A binder for this site on N-acetylglutamate synthase had to cover a surface built mainly from β-strands, where aliphatic and aromatic side chains lay among charged ones. The chemical problem was to shield the nonpolar groups from water while leaving the neighbouring charges either solvated or suitably paired.

The target sequence, possibly a single domain of the enzyme, was: MGSQQVSYDGRTFRSASNTENGEVSSATVFHYHQDGKIVWAEYGGGSIARGFLIATVQTDKDNKHTLDARYEHVNVAGELMTGRCRSTPEILEDGRIRLHEDWQWTSGDGSSGQSIVEEEKK

The starting design was a 65-residue minibinder: MTLEEFNAALERASREFLRKQRRAVYKLPGLSEEEKERLIAEMDRGLGQMEREIKALYAAQLAAQ

Backbone model:
Amino acid sequence: MGSQQVSYDGRTFRSASNTENGEVSSATVFHYHQDGKIVWAEYGGGSIARGFLIATVQTDKDNKHTLDARYEHVNVAGELMTGRCRSTPEILEDGRIRLHEDWQWTSGDGSSGQSIVEEEKK
Amino acid sequence: MTLEEFNAALERASREFLRKQRRAVYKLPGLSEEEKERLIAEMDRGLGQMEREIKALYAAQLAAQ
Repeated sequence: MGSQQVSYDGRTFRSASNTENGEVSSATVFHYHQDGKIVWAEYGGGSIARGFLIATVQTDKDNKHTLDARYEHVNVAGELMTGRCRSTPEILEDGRIRLHEDWQWTSGDGSSGQSIVEEEKK
Repeated sequence: MTLEEFNAALERASREFLRKQRRAVYKLPGLSEEEKERLIAEMDRGLGQMEREIKALYAAQLAAQ
């Protein structure tokens, strides 16, 4: 079975879980867009005032797609936070996307974490 | 998608975000105008770094094909 690229364009995601050292919470909403191999999103809510991520779509040796992302946001305390993230999509039974994310701060203490971000039901 | 097309689309998305982000920073309570302008300048520099990193990842993808 060859790979079939999913489109993130126009999809809305919310955080389902995150490690304690992250700032993304269930109040944070992501609006995703895609143009070819570029995926980007604006996000906000909870402790995040407004953020942006940009990513490229990667295809591994097993024809599985991941996103390699860089992000920055301003939190509600006025601090600029930056990091990187690798997202692995899982297609749910109803066609929604769940993203399994391994992230790392590139600001602050440089710590790493994991999160689940899941497409909202319409 | 060529590297040139990729870079142009990335820059377009980033410029649109930066425009909107400036407004969002100006709505933050408890910051002076000077602090807001410093934050926007930091965001602009960070966005440039993000762009360079993503462009490099895509260029490496193309070279590996």

All structures and binding outcomes described here were computed, and none was measured. In the starting model, the binder's first helix ran across target I38, W40 and F52, while its second lay over target I54, T56, R70 and V74. Each variant was made from the current lead and compared with it.

When L10A was engineered into the binder, the target was predicted to find it a tighter partner. The leucine, in the first helix, had rested against target I38 and I54, which alanine scarcely reached. However, binder A9 now met target I38, and binder F17 and L47 gained target R50 and E72, respectively, although binder I54 lost target A69. Removing the branched side chain may have let the helices settle more comfortably. This variant became the current lead.

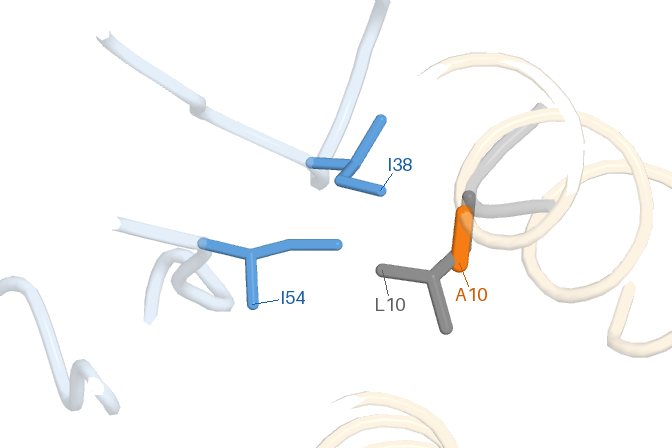
L10A beside target I38 and I54, with the old side chain in gray, the new one in orange and target residues in blue. The close-ups each come from a single predicted structure, whose polar contacts are dashed; the text counts only contacts that most of the models share.

For E53Q, the computed verdict on binding was neutral. The glutamate, in the second helix, had formed a salt bridge with target R70. Glutamine stayed against that arginine and formed a hydrogen bond instead, suggesting that an uncharged polar partner served about as well. The mutation was not retained.

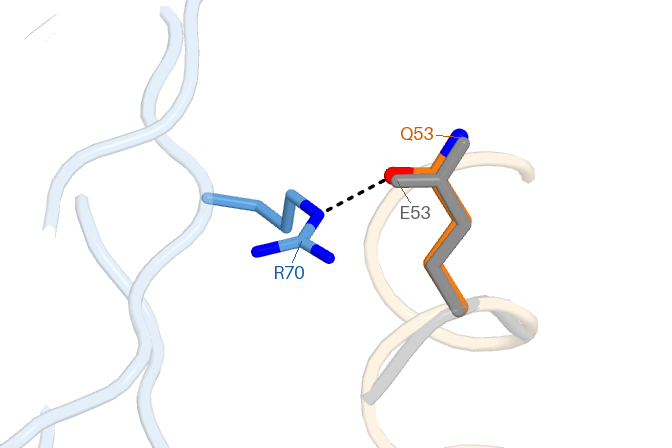
E53Q and the neighbouring target residue R70.

With E53K, affinity for the target was expected to stay about where it was. Lysine still lay along target R70, but replaced the salt bridge with a close approach of positive charges. Flexible side chains and surrounding water may have softened the repulsion, and the original ion pair seemed to contribute little. The current lead kept its glutamate.

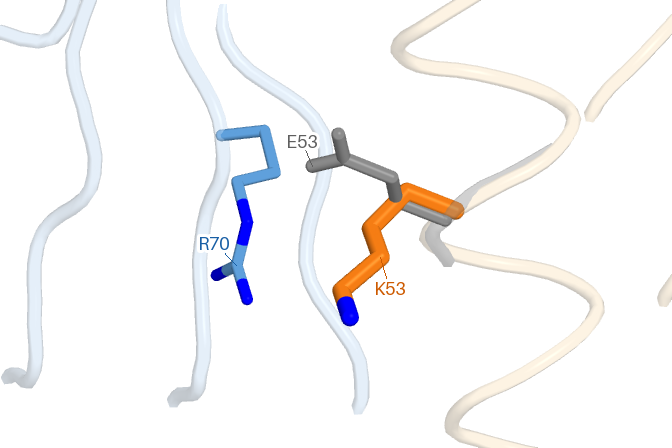
E53K shown with target R70.

The binder bearing L57G performed much like the current lead in the predictions and was set aside. Late in the second helix, glycine gave up the leucine's contacts with target T56 and D68. Binder E53 also lost its packing against target R70, and binder Q61 its links to target T56 and Q58. That so much could go suggested that this end of the helix was forgiving.

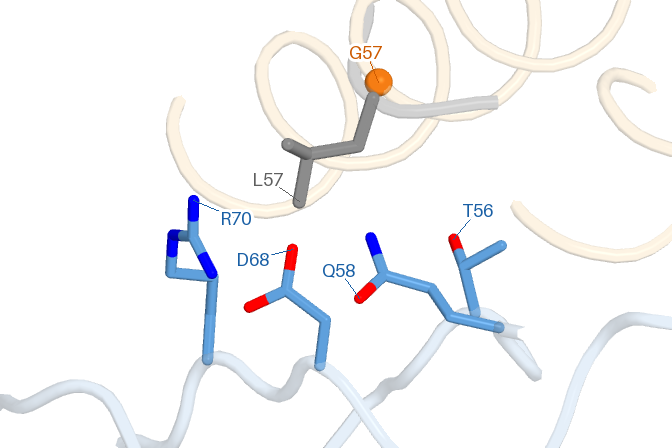
L57G with target T56, Q58, D68 and R70.

With M50A built in, the modelled binder was an essentially unchanged partner for the target. From the second helix, methionine had spread over target F52, I54, R70, Y71 and E72, whereas alanine reached only R70. Binder I54 regained target A69, but the contacts did not readily explain why so broad a loss was tolerated. Methionine stayed in the current lead.

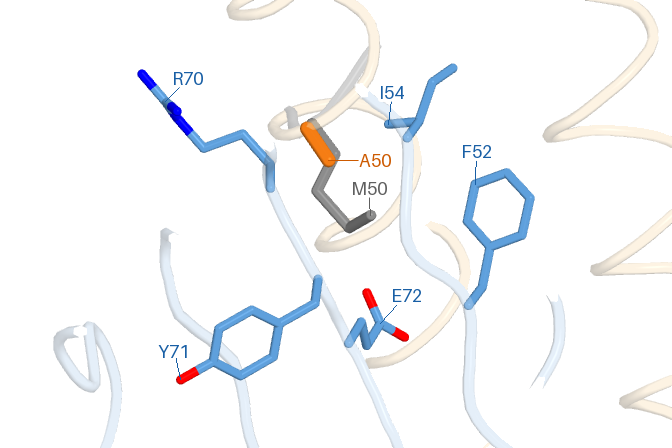
M50A among target F52, I54, R70, Y71 and E72.

For F6W, the predicted verdict was unfavorable, and the variant was dropped. Phenylalanine, early in the first helix, had lain against target K37, I38 and T56; tryptophan met target I38 and I54. Binder M1 shifted from target G36 and K37 to I38, and binder Q61 lost its hydrogen bond to target T56. The larger ring apparently disturbed its surroundings more than new contacts elsewhere, with target F52 and V76, could offset.

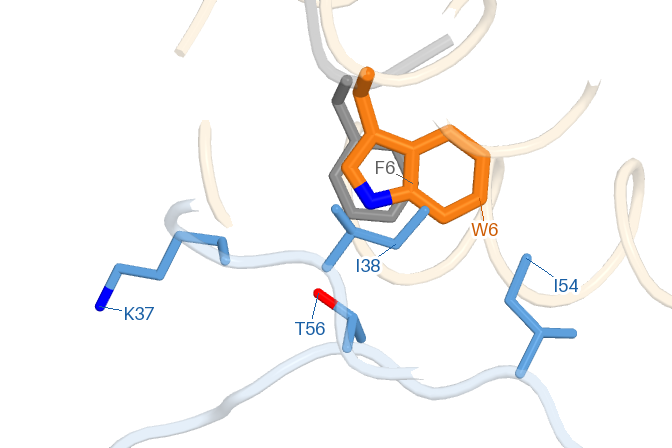
F6W with target K37, I38, I54 and T56.

In the case of A10M, computed affinity remained about level, so alanine was kept. Methionine restored packing against target I38 and I54, and binder L39 gained target G78, while the contacts of binder A9 with target I38 and binder L47 with target E72 disappeared. An unbranched, flexible chain may have fitted this position more easily than the original leucine, without offering a net gain over alanine.

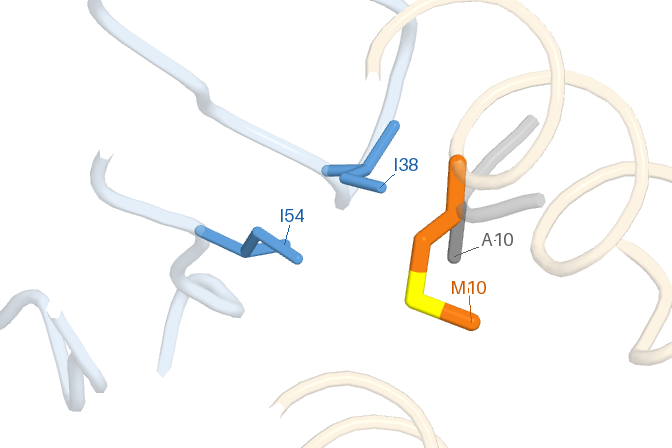
A10M next to target I38 and I54.

The binder bearing F6K was predicted to underperform the current lead by a wide margin and was discarded. It could not be placed reliably on the target, so its contacts were unknown. A plausible cause was the cost of bringing a charge into the space that phenylalanine had occupied, beside the nonpolar I38 and positively charged K37 of the target.

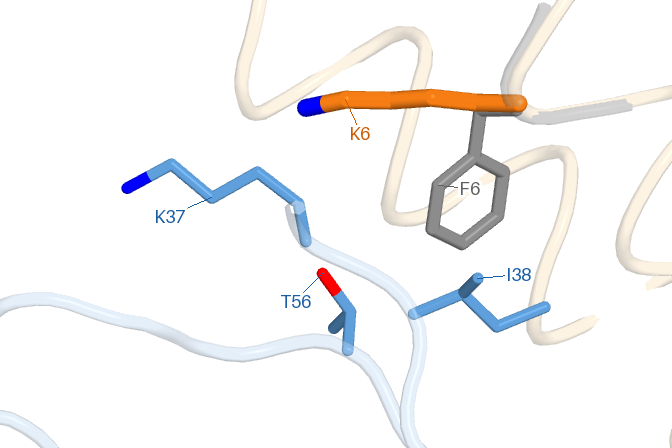
F6K laid onto the earlier design's pose, with target K37, I38 and T56.

Once M1Y was introduced, the target was expected to find the binder a far looser partner. The N-terminal methionine had rested on target D35 and the loop residues G36 and K37. Tyrosine kept these contacts and added a hydrogen bond to the backbone of target D35, so the contacts did not account for the large decline. The mutation was not carried forward.

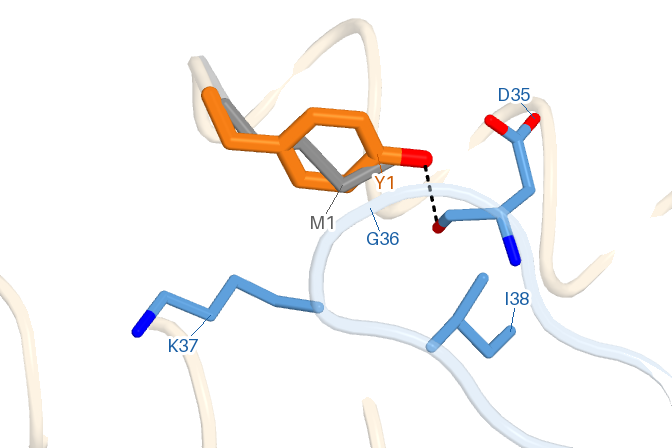
M1Y beside target D35, G36, K37 and I38.

The modelled verdict on M1Q was neutral, leaving the current lead in place. Glutamine touched target G36 and hydrogen-bonded to the backbone of target D35 and K37, while binder Q61 lost contact with target Q58. Polar bonds to the backbone seemed able to stand in for some of methionine's packing.

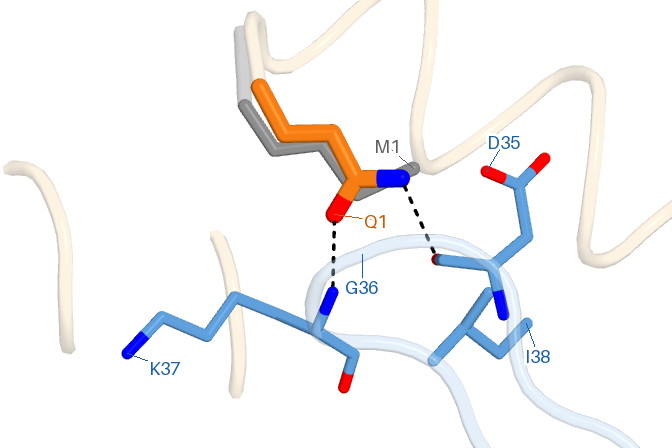
M1Q with the target segment from D35 to I38.

Following L39I, predicted affinity stayed roughly the same. Leucine, in the second helix, had leaned on target V74, whereas isoleucine only grazed target V74 and G78, and binder M43 also lost its contact with that valine. Moving the branch closer to the backbone thus thinned the local packing at no evident cost. Leucine was retained.

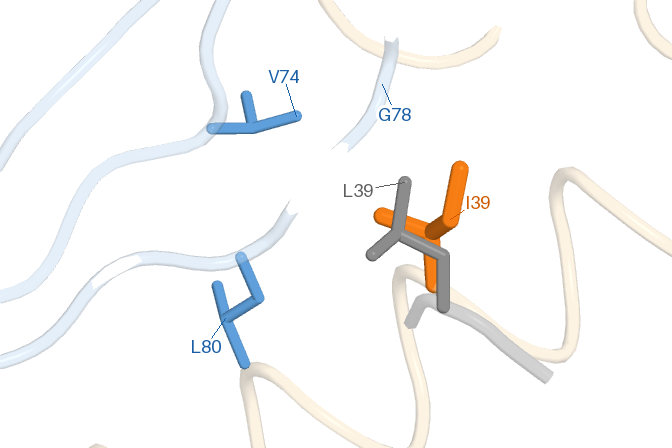
L39I near target V74, G78 and L80.

The binder carrying A10Y fell short of the current lead in the predictions and was not kept. Tyrosine reached target I38 and I54, which alanine had only brushed, but binder A9, L47 and M50 lost target I38, E72 and I54, respectively. Taken with leucine and methionine, this suggested that position 10 could accommodate a pliable chain, while branched or rigid bulk fitted less easily.

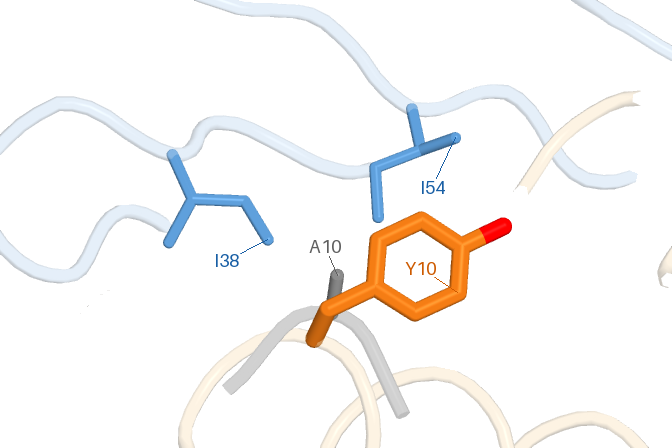
A10Y shown with target I38 and I54.

Engineering F6G into the binder left it much the same partner in the predictions, and phenylalanine was kept. Glycine gave up target K37 and T56 and only skimmed target I38, while binder A9 gained target D35. The ring thus appeared dispensable, implying that tryptophan and lysine had been penalized for the bulk or charge they introduced.

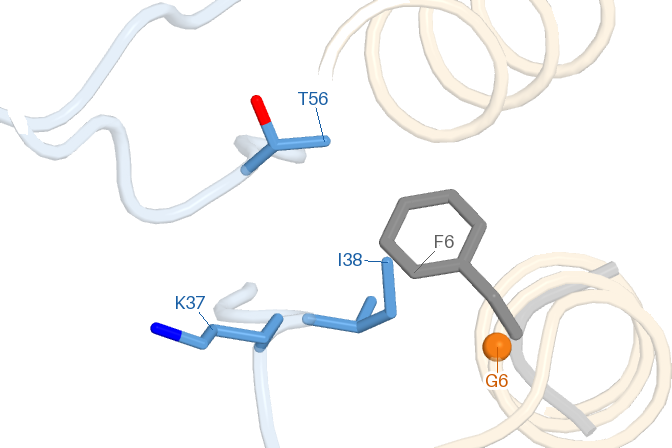
F6G with target K37, I38 and T56.

For A13I, the computed verdict on binding was favorable. Alanine, in the first helix, had touched only target W40; isoleucine kept that contact and extended to target I38, although binder F17 lost target R50. The larger aliphatic group probably covered more of the nonpolar patch formed by the indole ring and its neighbour. The current lead became L10A+A13I.

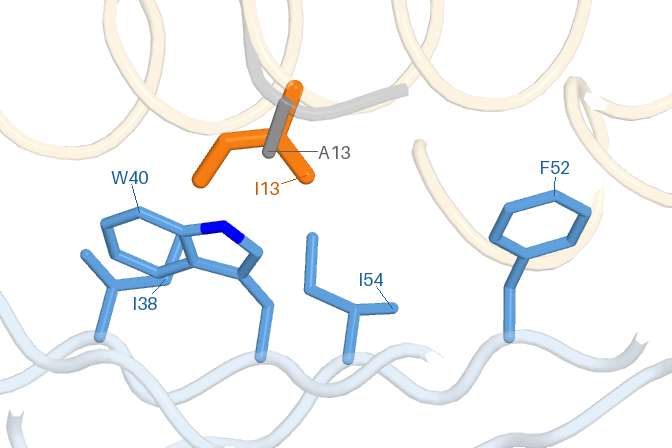
A13I among target I38, W40, F52 and I54.

With Q61L, affinity was expected to hold steady, and the mutation was not adopted. Near the end of the second helix, glutamine had hydrogen-bonded to target T56 and the backbone of V57 while resting on Q58. Leucine could form neither bond and made only glancing contact with target T56 and V57. Those bonds may have offered little advantage over bonds to water.

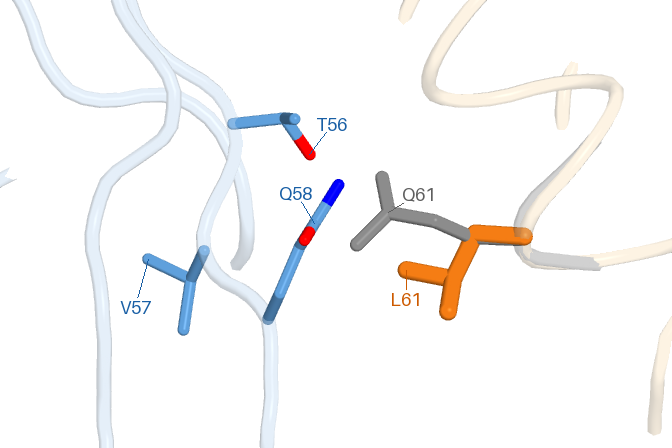
Q61L beside target T56, V57 and Q58.

The binder bearing Q21G outperformed the current lead in the predictions. Glutamine, in the first helix, had lain against target F52, which glycine hardly reached, while binder L39 and E42 both gained target L80. Glycine usually destabilizes a helix, but removing the side chain may have let this end of the binder sit closer to the target. The current lead became L10A+A13I+Q21G.

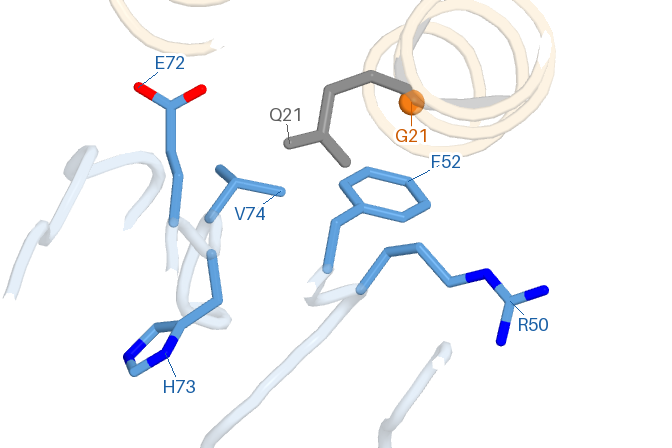
Q21G with target R50, F52, E72, H73 and V74.

When E53T was introduced, the target was predicted to find the binder a comparable partner, so glutamate remained. Threonine touched target R70 without the salt bridge. Binder L28 gained target V76, while binder E42 and L57 lost target L80 and D68, respectively. As with glutamine and lysine, the charge at this position seemed to matter little.

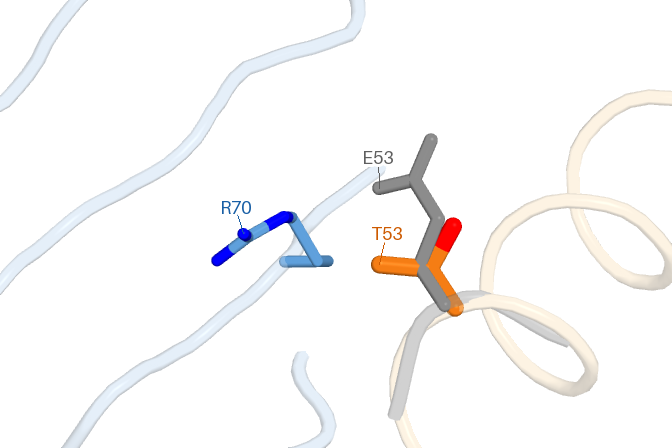
E53T next to target R70.

The predicted verdict on K20E was neutral, and lysine was retained. From the first helix, lysine had paired with target E42 while lying near the positive target R50. Glutamate reversed the arrangement, bridging to and resting on R50 while approaching the negative E42; both side chains touched target F52. Each had one attraction and one repulsion, which probably left the balance similar.

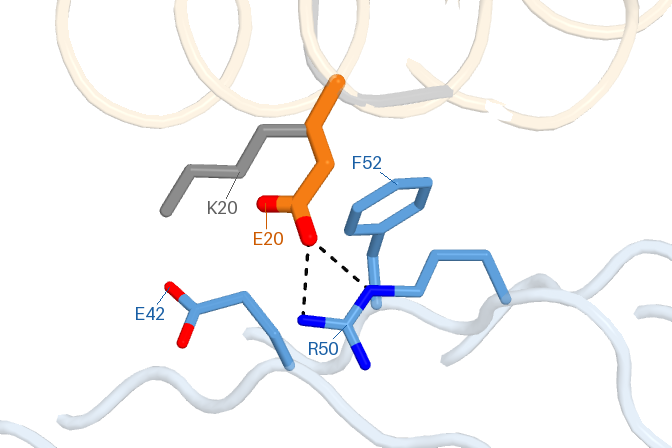
K20E with target E42, R50 and F52.

After Q61S, modelled affinity was little changed, and the current lead stood. The short serine lost glutamine's hydrogen bonds to target T56 and V57 and only just reached target Q58. Together with the leucine variant, this suggested that those bonds were not essential.

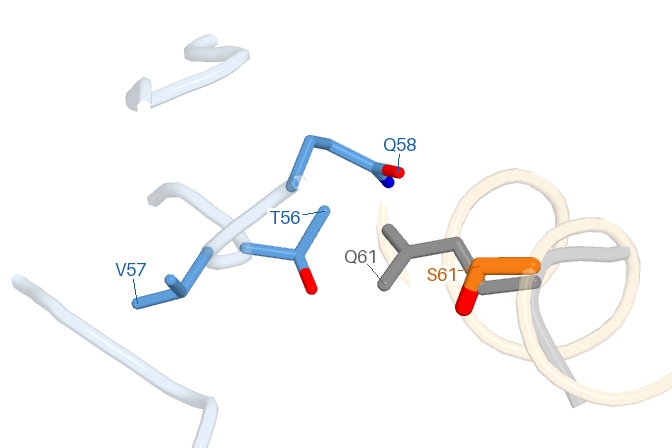
Q61S shown with target T56, V57 and Q58.

The best design overall was L10A+A13I+Q21G, which had a confidently modelled interface and was predicted to bind far better than the starting design. Its sequence was: MTLEEFNAAAERISREFLRKGRRAVYKLPGLSEEEKERLIAEMDRGLGQMEREIKALYAAQLAAQ

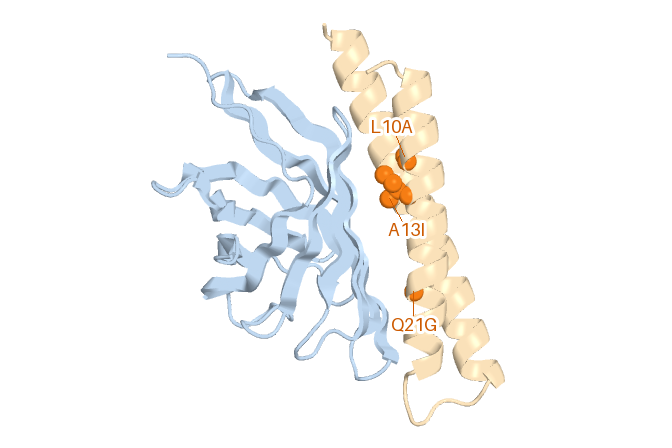
The whole final complex, with the target in pale blue, the binder in pale orange and the side chains changed by L10A+A13I+Q21G as orange spheres.

Taken together, the predictions favored a close nonpolar fit over target I38, W40, F52 and I54. Binder F6, A9, I13 and F17 covered this patch from the first helix, and binder L47, M50 and I54 from the second, while binder L39 and M43 extended the interface to target L80. The preferred side chains were a larger aliphatic group at position 13, alanine or flexible methionine at position 10, and glycine at position 21. Binder F17, M43, L47 and I54 were never varied, so the case for hydrophobic residues there rested on contacts alone, and the tolerance of F6G and M50A showed that contacts could overstate a residue's importance.

The predictions were largely indifferent to the charges tried at binder positions 20 and 53, to side-chain hydrogen bonding at position 61 and to the loss of leucine at position 57, each tested singly. They disfavored leucine or tyrosine at position 10, tryptophan at position 6 and, most strongly, lysine at position 6 or tyrosine at position 1.